User: The target is a bacterial glycosyltransferase family 2 protein: MPVYNESATVDGVLDAVRGYFDGEVVVVDDGSTDDTPQVLTRRSDVTVVHLDRNCGYGCALRIGFDVARRMGFERLVTMDCDGQHEPAHIPQFLGLLGDGVDVVSGSRYLPASGEVGQAPADRREINARITDEVNRVTGWSLTDSFCGFKAYRVASLSRIELTEPGYAMPLELWAKAWRAGLKVIEMPVERIYCDHDRSFGEGLDDPEARYAYYVQVWQRALEEA

The starting design is a 63-residue minibinder: GRRGFDIDDYDEAVQDYSNLFSDLGFEFQEVYVNENDFVDFVKVDEDGFELIYSIPLSKIKRR

Here is the predicted structure of the unmutated complex.
Amino acid sequence: MPVYNESATVDGVLDAVRGYFDGEVVVVDDGSTDDTPQVLTRRSDVTVVHLDRNCGYGCALRIGFDVARRMGFERLVTMDCDGQHEPAHIPQFLGLLGDGVDVVSGSRYLPASGEVGQAPADRREINARITDEVNRVTGWSLTDSFCGFKAYRVASLSRIELTEPGYAMPLELWAKAWRAGLKVIEMPVERIYCDHDRSFGEGLDDPEARYAYYVQVWQRALEEA
Amino acid sequence: GRRGFDIDDYDEAVQDYSNLFSDLGFEFQEVYVNENDFVDFVKVDEDGFELIYSIPLSKIKRR
């Protein structure tokens, strides 16, 4: 679970996770500047990796992948700490990592996906545009390129090298998973809209600038694959 | 909070975790118990980020 400045939410999310999962929980504190580290150090039920400064969402995920590999885990579920993911899905994600499935990606846009709250219209549109590009190249039928709720076979992750530090890292994942011949499936998850004022940061709130950034990451990842 | 074992058990448990990480290829600059009863394993990665792997003392395996 990557975390950056989530002191108000992290404890409640971890409590909810423990309602459905009693295994190892690894939190990557991506250089938080609020009370997040102090909240985490009060929990005796998690392992934490503290960074001295923010390295980015994709970088924090890569650190979590490395911990899972080195600690000898066979399966990994990733989720965000922003209240947009239902921890009740964790057992379902793990169950779908059956025969021949390497990655299970949550999708907010499958027919069985539920909706809670009001959707920001531009986020869905940009996601659909880049997802169409991914599908065009891969021949896949993905519906959501950016859901942070995913499950992986750890051995399958070891077959690819991820280097993208930002929020577009899922596009690098798709390019390199496709080139490595990994099998990817989707699982329906809820569309939860808890915070309308959340920002991507770094000038990515402009939809066209964000789309251009996504295309750059996708194209670079295809060349590196 | 209070630790769940004596000093001799503690040193052995920290050594077992340190050996596990070393066998897995981790290279740490420091290992210590912090004020919140976590064992901190400090690493600086090749990009210069300082990483502190904090494991609750209660999770350190005891014999």

Where do they meet?

Expert: All structures and binding outcomes here are computed, not measured. The binder's third strand pairs with the target's strand edge, backbone to backbone, at Val48, His50 and Asp52. Its helix lies by target Arg70, and its second strand reaches target Thr41. Each variant builds on the working design, the best so far.

User: Is p.Glu12Phe + p.Phe21Tyr + p.Phe49Gln expected to keep, gain or lose binding?

Expert: It is expected to gain, and becomes the working design. On the binder's third strand, Phe49 rests against target Arg53 and Cys55. Glutamine lies against target Leu51 and Arg53 and hydrogen-bonds to Asp52, plausibly suiting this polar loop. Binder Phe12 and Tyr21 make no steady contact, but no single edit can be credited.

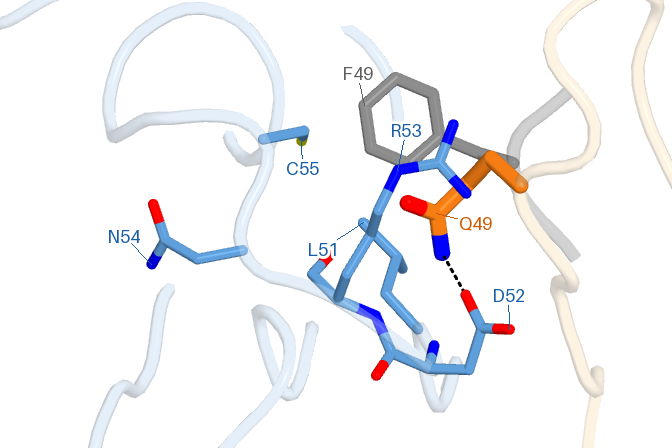
Binder p.Phe49Gln near target Leu51, Asp52 and Arg53, with the old side chain gray, the new orange and target residues blue. Throughout, dashed lines are the polar contacts of just the one model drawn; the description keeps to bonds found in a majority of the models.

User: Is predicted binding lower or higher after p.Tyr53His?

Expert: Lower, so the edit is dropped. The binder's third-strand Tyr53 touches target Val49 and Val67, while the smaller histidine reaches only Val49. Binder Leu24 also leaves target Arg70. Reduced packing may explain the decline.

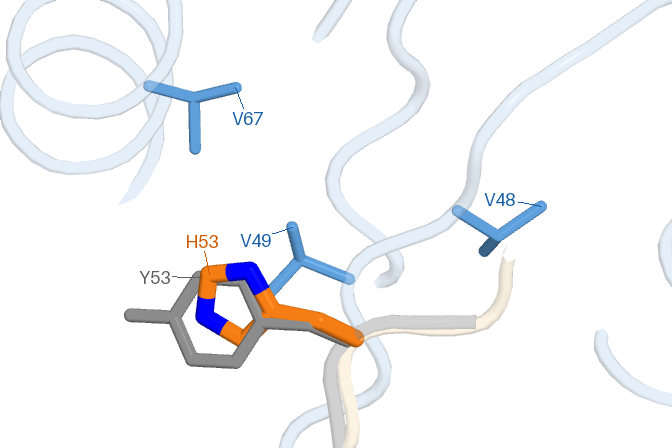
Binder p.Tyr53His near target Val49 and Val67.

User: Would p.Asp16Gln + p.Tyr17Phe + p.Gln49Lys bind better or worse than the working design?

Expert: Far worse, by prediction. Beforehand, binder helix residues Asp16 and Tyr17 touch target Met71. The edits remove the tyrosine hydroxyl and glutamine amide that hydrogen-bond to target Glu24 and Asp52, respectively. These losses may matter, but the variant has no reliable modelled placement.

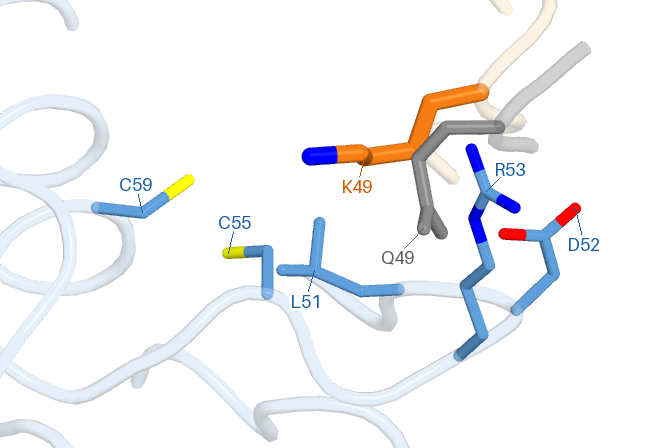
Binder p.Gln49Lys near target Leu51, Asp52 and Arg53.

User: Is binding lost with p.Asn36Asp + p.Gln49Arg + p.Lys59Arg?

Expert: Yes, predicted binding declines. In the working design, Asn36 hydrogen-bonds to target Thr41, Gln49 to target Asp52, and Lys59 forms a salt bridge with target Glu24. Two neutral amides become charged, but the new complex is too uncertain to reveal a cause.

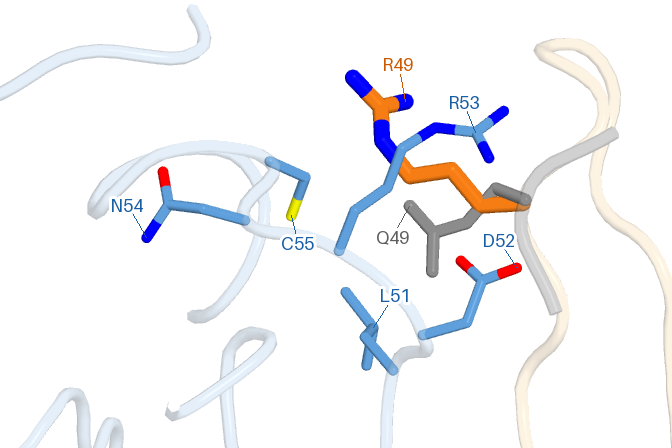
Binder p.Gln49Arg near target Asp52 and Arg53.

User: What does p.Gln49Ile + p.Glu50Asp + p.Leu51Tyr do to affinity?

Expert: It sharply lowers predicted affinity. On the pairing strand, binder Gln49 and Glu50 engage target Asp52, while binder Leu51 nestles against target Val49, Leu51 and Ile63. Tyrosine may be too bulky for that hydrophobic patch, though no dependable structure shows this.

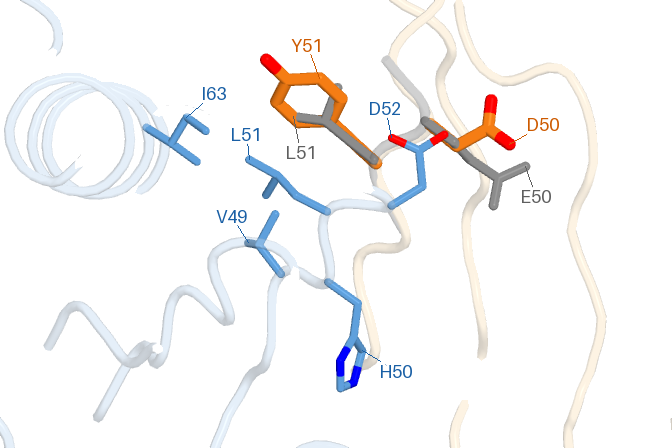
Binder p.Glu50Asp + p.Leu51Tyr near target Val49, Leu51, Asp52 and Ile63.

User: Should p.Phe38Thr keep, gain or lose binding?

Expert: It is predicted to lose binding. The binder's second-strand Phe38 leans on target Thr41, whereas threonine only grazes target Arg43 and Ser44. This isolated edit suggests that the position needs a longer reach.

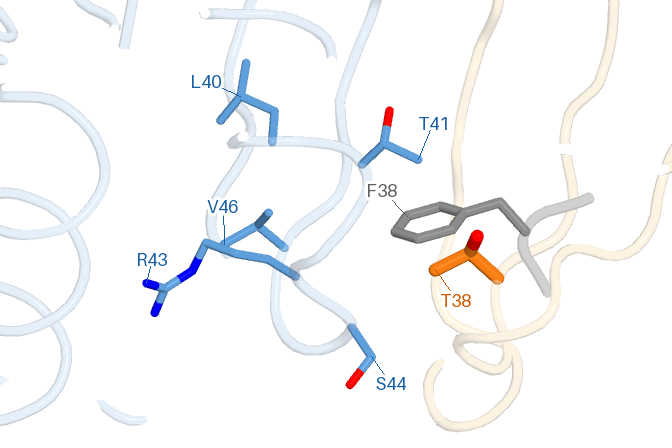
Binder p.Phe38Thr near target Thr41, Arg43 and Ser44.

User: Is binding lower or higher after p.Gly4Pro + p.Phe38Tyr + p.Lys43Phe?

Expert: Higher, as computed, and all three edits carry forward. Binder Tyr38 still touches target Thr41, and its hydroxyl adds hydrogen bonds to the backbone of target Arg43 and Val46. Binder positions 4 and 43 make no lasting contact before or after. Meanwhile, binder Tyr21 gains target Ile63 and Val67, and binder Asp23 pairs with target Arg69. The hydroxyl is a plausible contributor, though never tested alone.

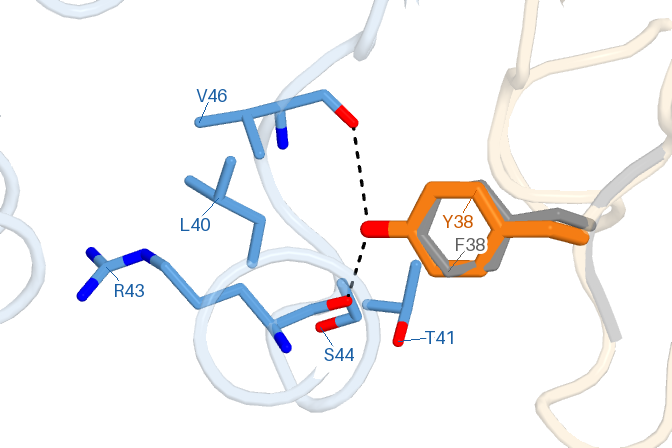
Binder p.Phe38Tyr near target Thr41, Arg43 and Val46.

User: Would p.Asn36Ser + p.Glu50Gln + p.Leu51Ala bind better or worse?

Expert: It is predicted to bind worse than the working design. Binder Gln50 preserves the backbone bonds to target Asp52, but serine only brushes target Thr41, and alanine gives up most of leucine's packing against target Val49, Leu51 and Ile63. The shortened side chains probably leave gaps.

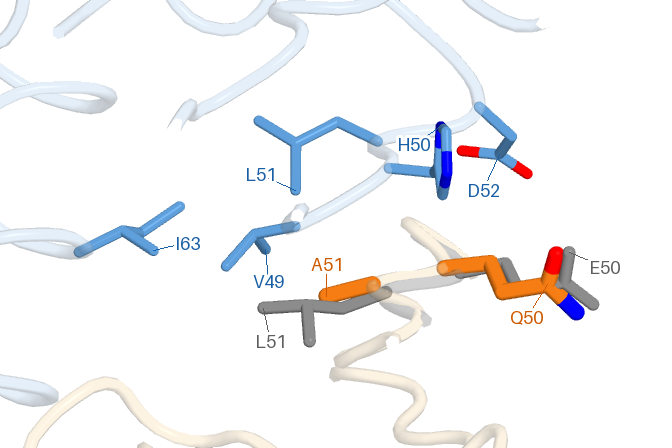
Binder p.Glu50Gln + p.Leu51Ala near target Val49, Asp52 and Ile63.

User: Is binding lost with p.Tyr38Arg + p.Gln49Gly + p.Ile52Thr?

Expert: No, predicted binding is about the same, and the working design stays. Like tyrosine, binder Arg38 touches target Thr41 and bonds to the backbone of Arg43 and Val46. Binder Thr52 retains the main-chain pairing with target His50. Glycine gives up most contact with target Arg53, a loss apparently tolerated in this combination.

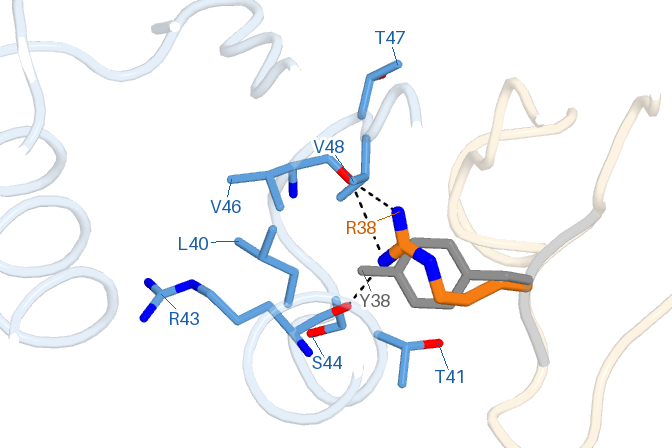
Binder p.Tyr38Arg near target Thr41, Arg43 and Val46.

User: What does p.Leu20Phe + p.Ser22Ala + p.Gln49Lys do to affinity?

Expert: It lowers modelled affinity. In the binder's helix, Phe20 keeps target Arg70 and adds Met71, while Ala22 loses a faint contact with Arg70. Binder Lys49 lacks glutamine's hydrogen bond to the backbone of target Arg53 and puts positive charge beside that arginine, possibly outweighing the added packing.

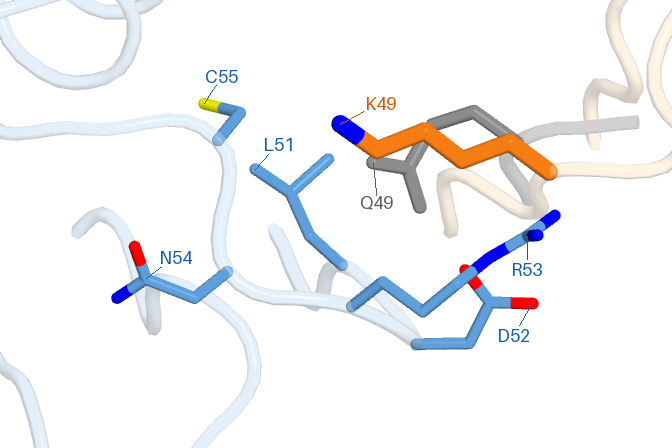
Binder p.Gln49Lys near target Asp52 and Arg53.

User: Is p.Leu20Gln + p.Asp23Glu + p.Glu50Lys expected to keep, gain or lose binding?

Expert: A loss is expected. Binder Asp23 forms salt bridges with target Arg69 and Arg70, but glutamate keeps only the latter. Binder Gln20 still holds target Arg70, and binder Lys50 still pairs with target Asp52, removing a like-charge encounter. The missing bridge may contribute, as may binder Tyr21 leaving target Ile63.

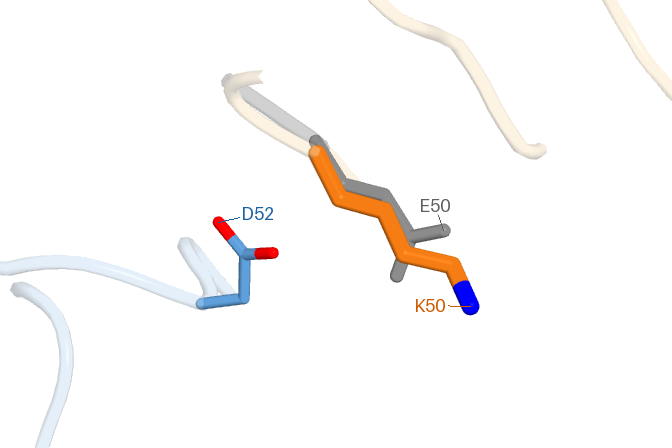
Binder p.Glu50Lys near target Asp52.

User: Is binding lower or higher after p.Tyr53His on the current working design?

Expert: Predicted binding is higher, and the edit is kept. Binder Tyr53 now touches target Thr47, Val49 and Val67, and histidine retains Thr47 and Val67. Binder Leu24 also gains target Arg62. Earlier, this edit lost Val67, so the intervening edits may let the smaller ring sit more favorably.

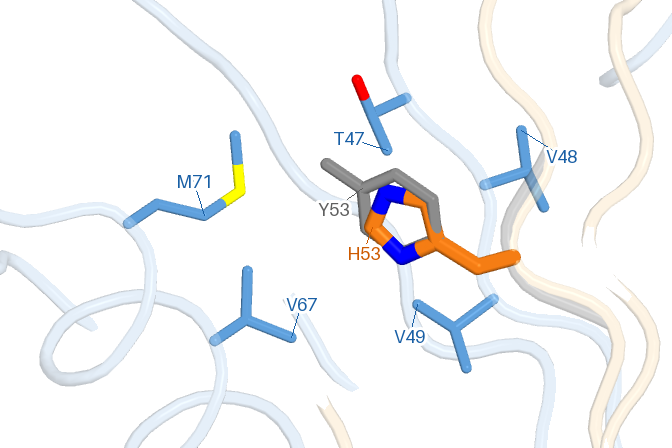
Binder p.Tyr53His near target Thr47, Val49 and Val67.

User: Would p.Tyr17Phe + p.Tyr38Trp + p.Ser54Asn bind better or worse?

Expert: Far worse, by prediction. Binder Trp38 adds packing against target Val46 and Val48, but trades tyrosine's bonds to the target backbone, now at Leu40 and Arg43, for bonding at Thr41. Binder Asn54 keeps target Val48 and adds His50, while binder position 17 still only skims target Met71. Binder Gln49 loses its bond to target Asp52, so the extra bulk may unsettle the wider interface.

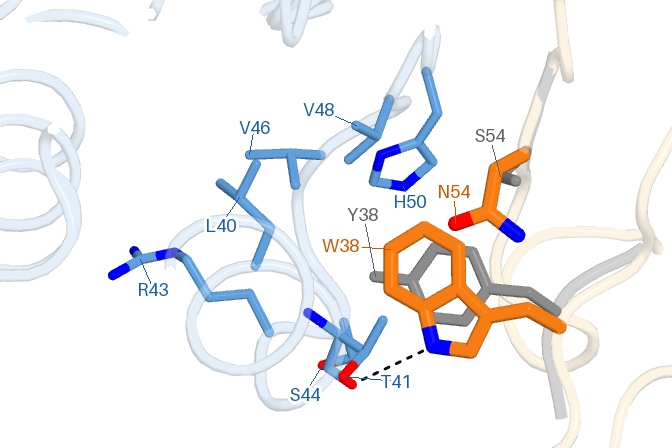
Binder p.Tyr38Trp + p.Ser54Asn near target Thr41, Val46, Val48 and His50.

User: Is binding lost with p.Gln49Trp + p.Glu50Ser + p.Leu51Asn?

Expert: Yes, predicted binding falls steeply. Tryptophan loses glutamine's hydrogen bond to target Asp52, serine keeps only the main-chain pairing there, and polar asparagine loses leucine's contact with target Val49. Strand pairing seems to need side-chain support.

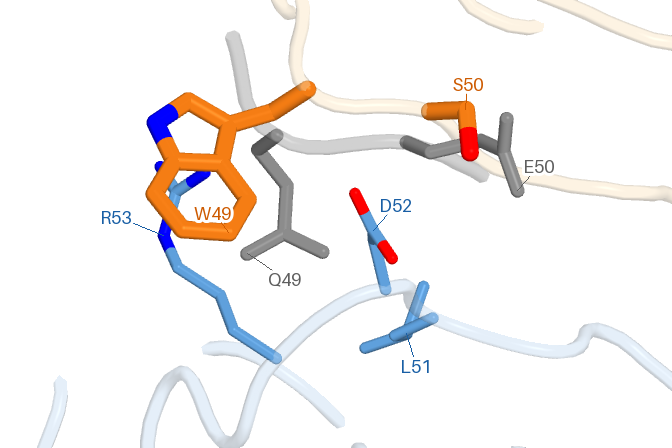
Binder p.Gln49Trp + p.Glu50Ser near target Leu51, Asp52 and Arg53.

User: What does p.Asp23Arg + p.Leu51Tyr + p.Ser58Glu do to affinity?

Expert: It greatly lowers predicted affinity. Arginine reverses the charge facing target Arg69 and Arg70, and tyrosine may crowd target Val49 and Leu51. The binder's original loop residue Ser58 scarcely reaches target Ser44. With no trustworthy placement for the variant, repulsion and crowding remain inferences.

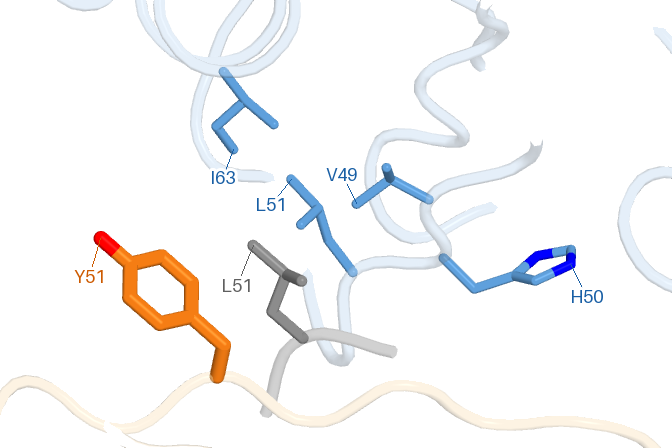
Binder p.Leu51Tyr near target Val49, Leu51 and Ile63.

User: Which design is best overall?

Expert: The one carrying p.Gly4Pro + p.Glu12Phe + p.Phe21Tyr + p.Phe38Tyr + p.Lys43Phe + p.Phe49Gln + p.Tyr53His, predicted to bind far better than the start: GRRPFDIDDYDFAVQDYSNLYSDLGFEFQEVYVNENDYVDFVFVDEDGQELIHSIPLSKIKRR

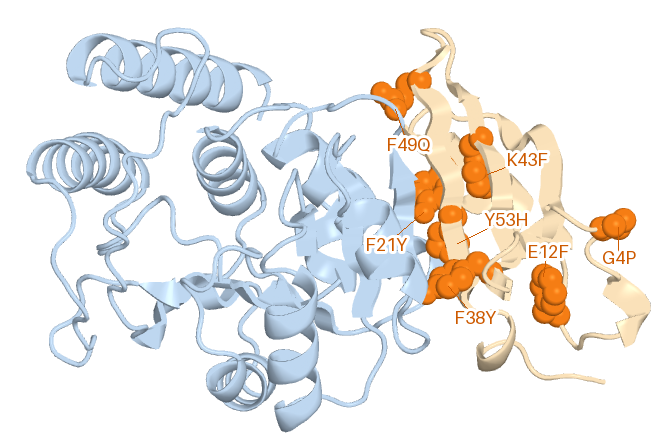
The final complex, with the target pale blue, the binder pale orange and side chains that differ from the start as orange spheres.

User: What does this target want from a binder?

Expert: The predictions favor a strand whose positions 50, 52 and 54 pair with target Asp52, His50 and Val48, supported by hydrophobic leucine at binder position 51 and neutral, hydrogen-bonding glutamine at 49. Binder position 38 suits a long hydrogen-bond donor, tyrosine or perhaps arginine, that reaches the target backbone. On the binder's helix, they favor Asp23 facing target Arg69 and Arg70, with Tyr21 and Leu24 against the target helix. Histidine at binder position 53 depends on context, helping in the design where it keeps target Val67.

They disfavor threonine at binder position 38. Less certainly, since these come bundled with other edits, they also disfavor tryptophan there, positive charge at 23 or 49, and tiny, polar or bulky replacements at 51.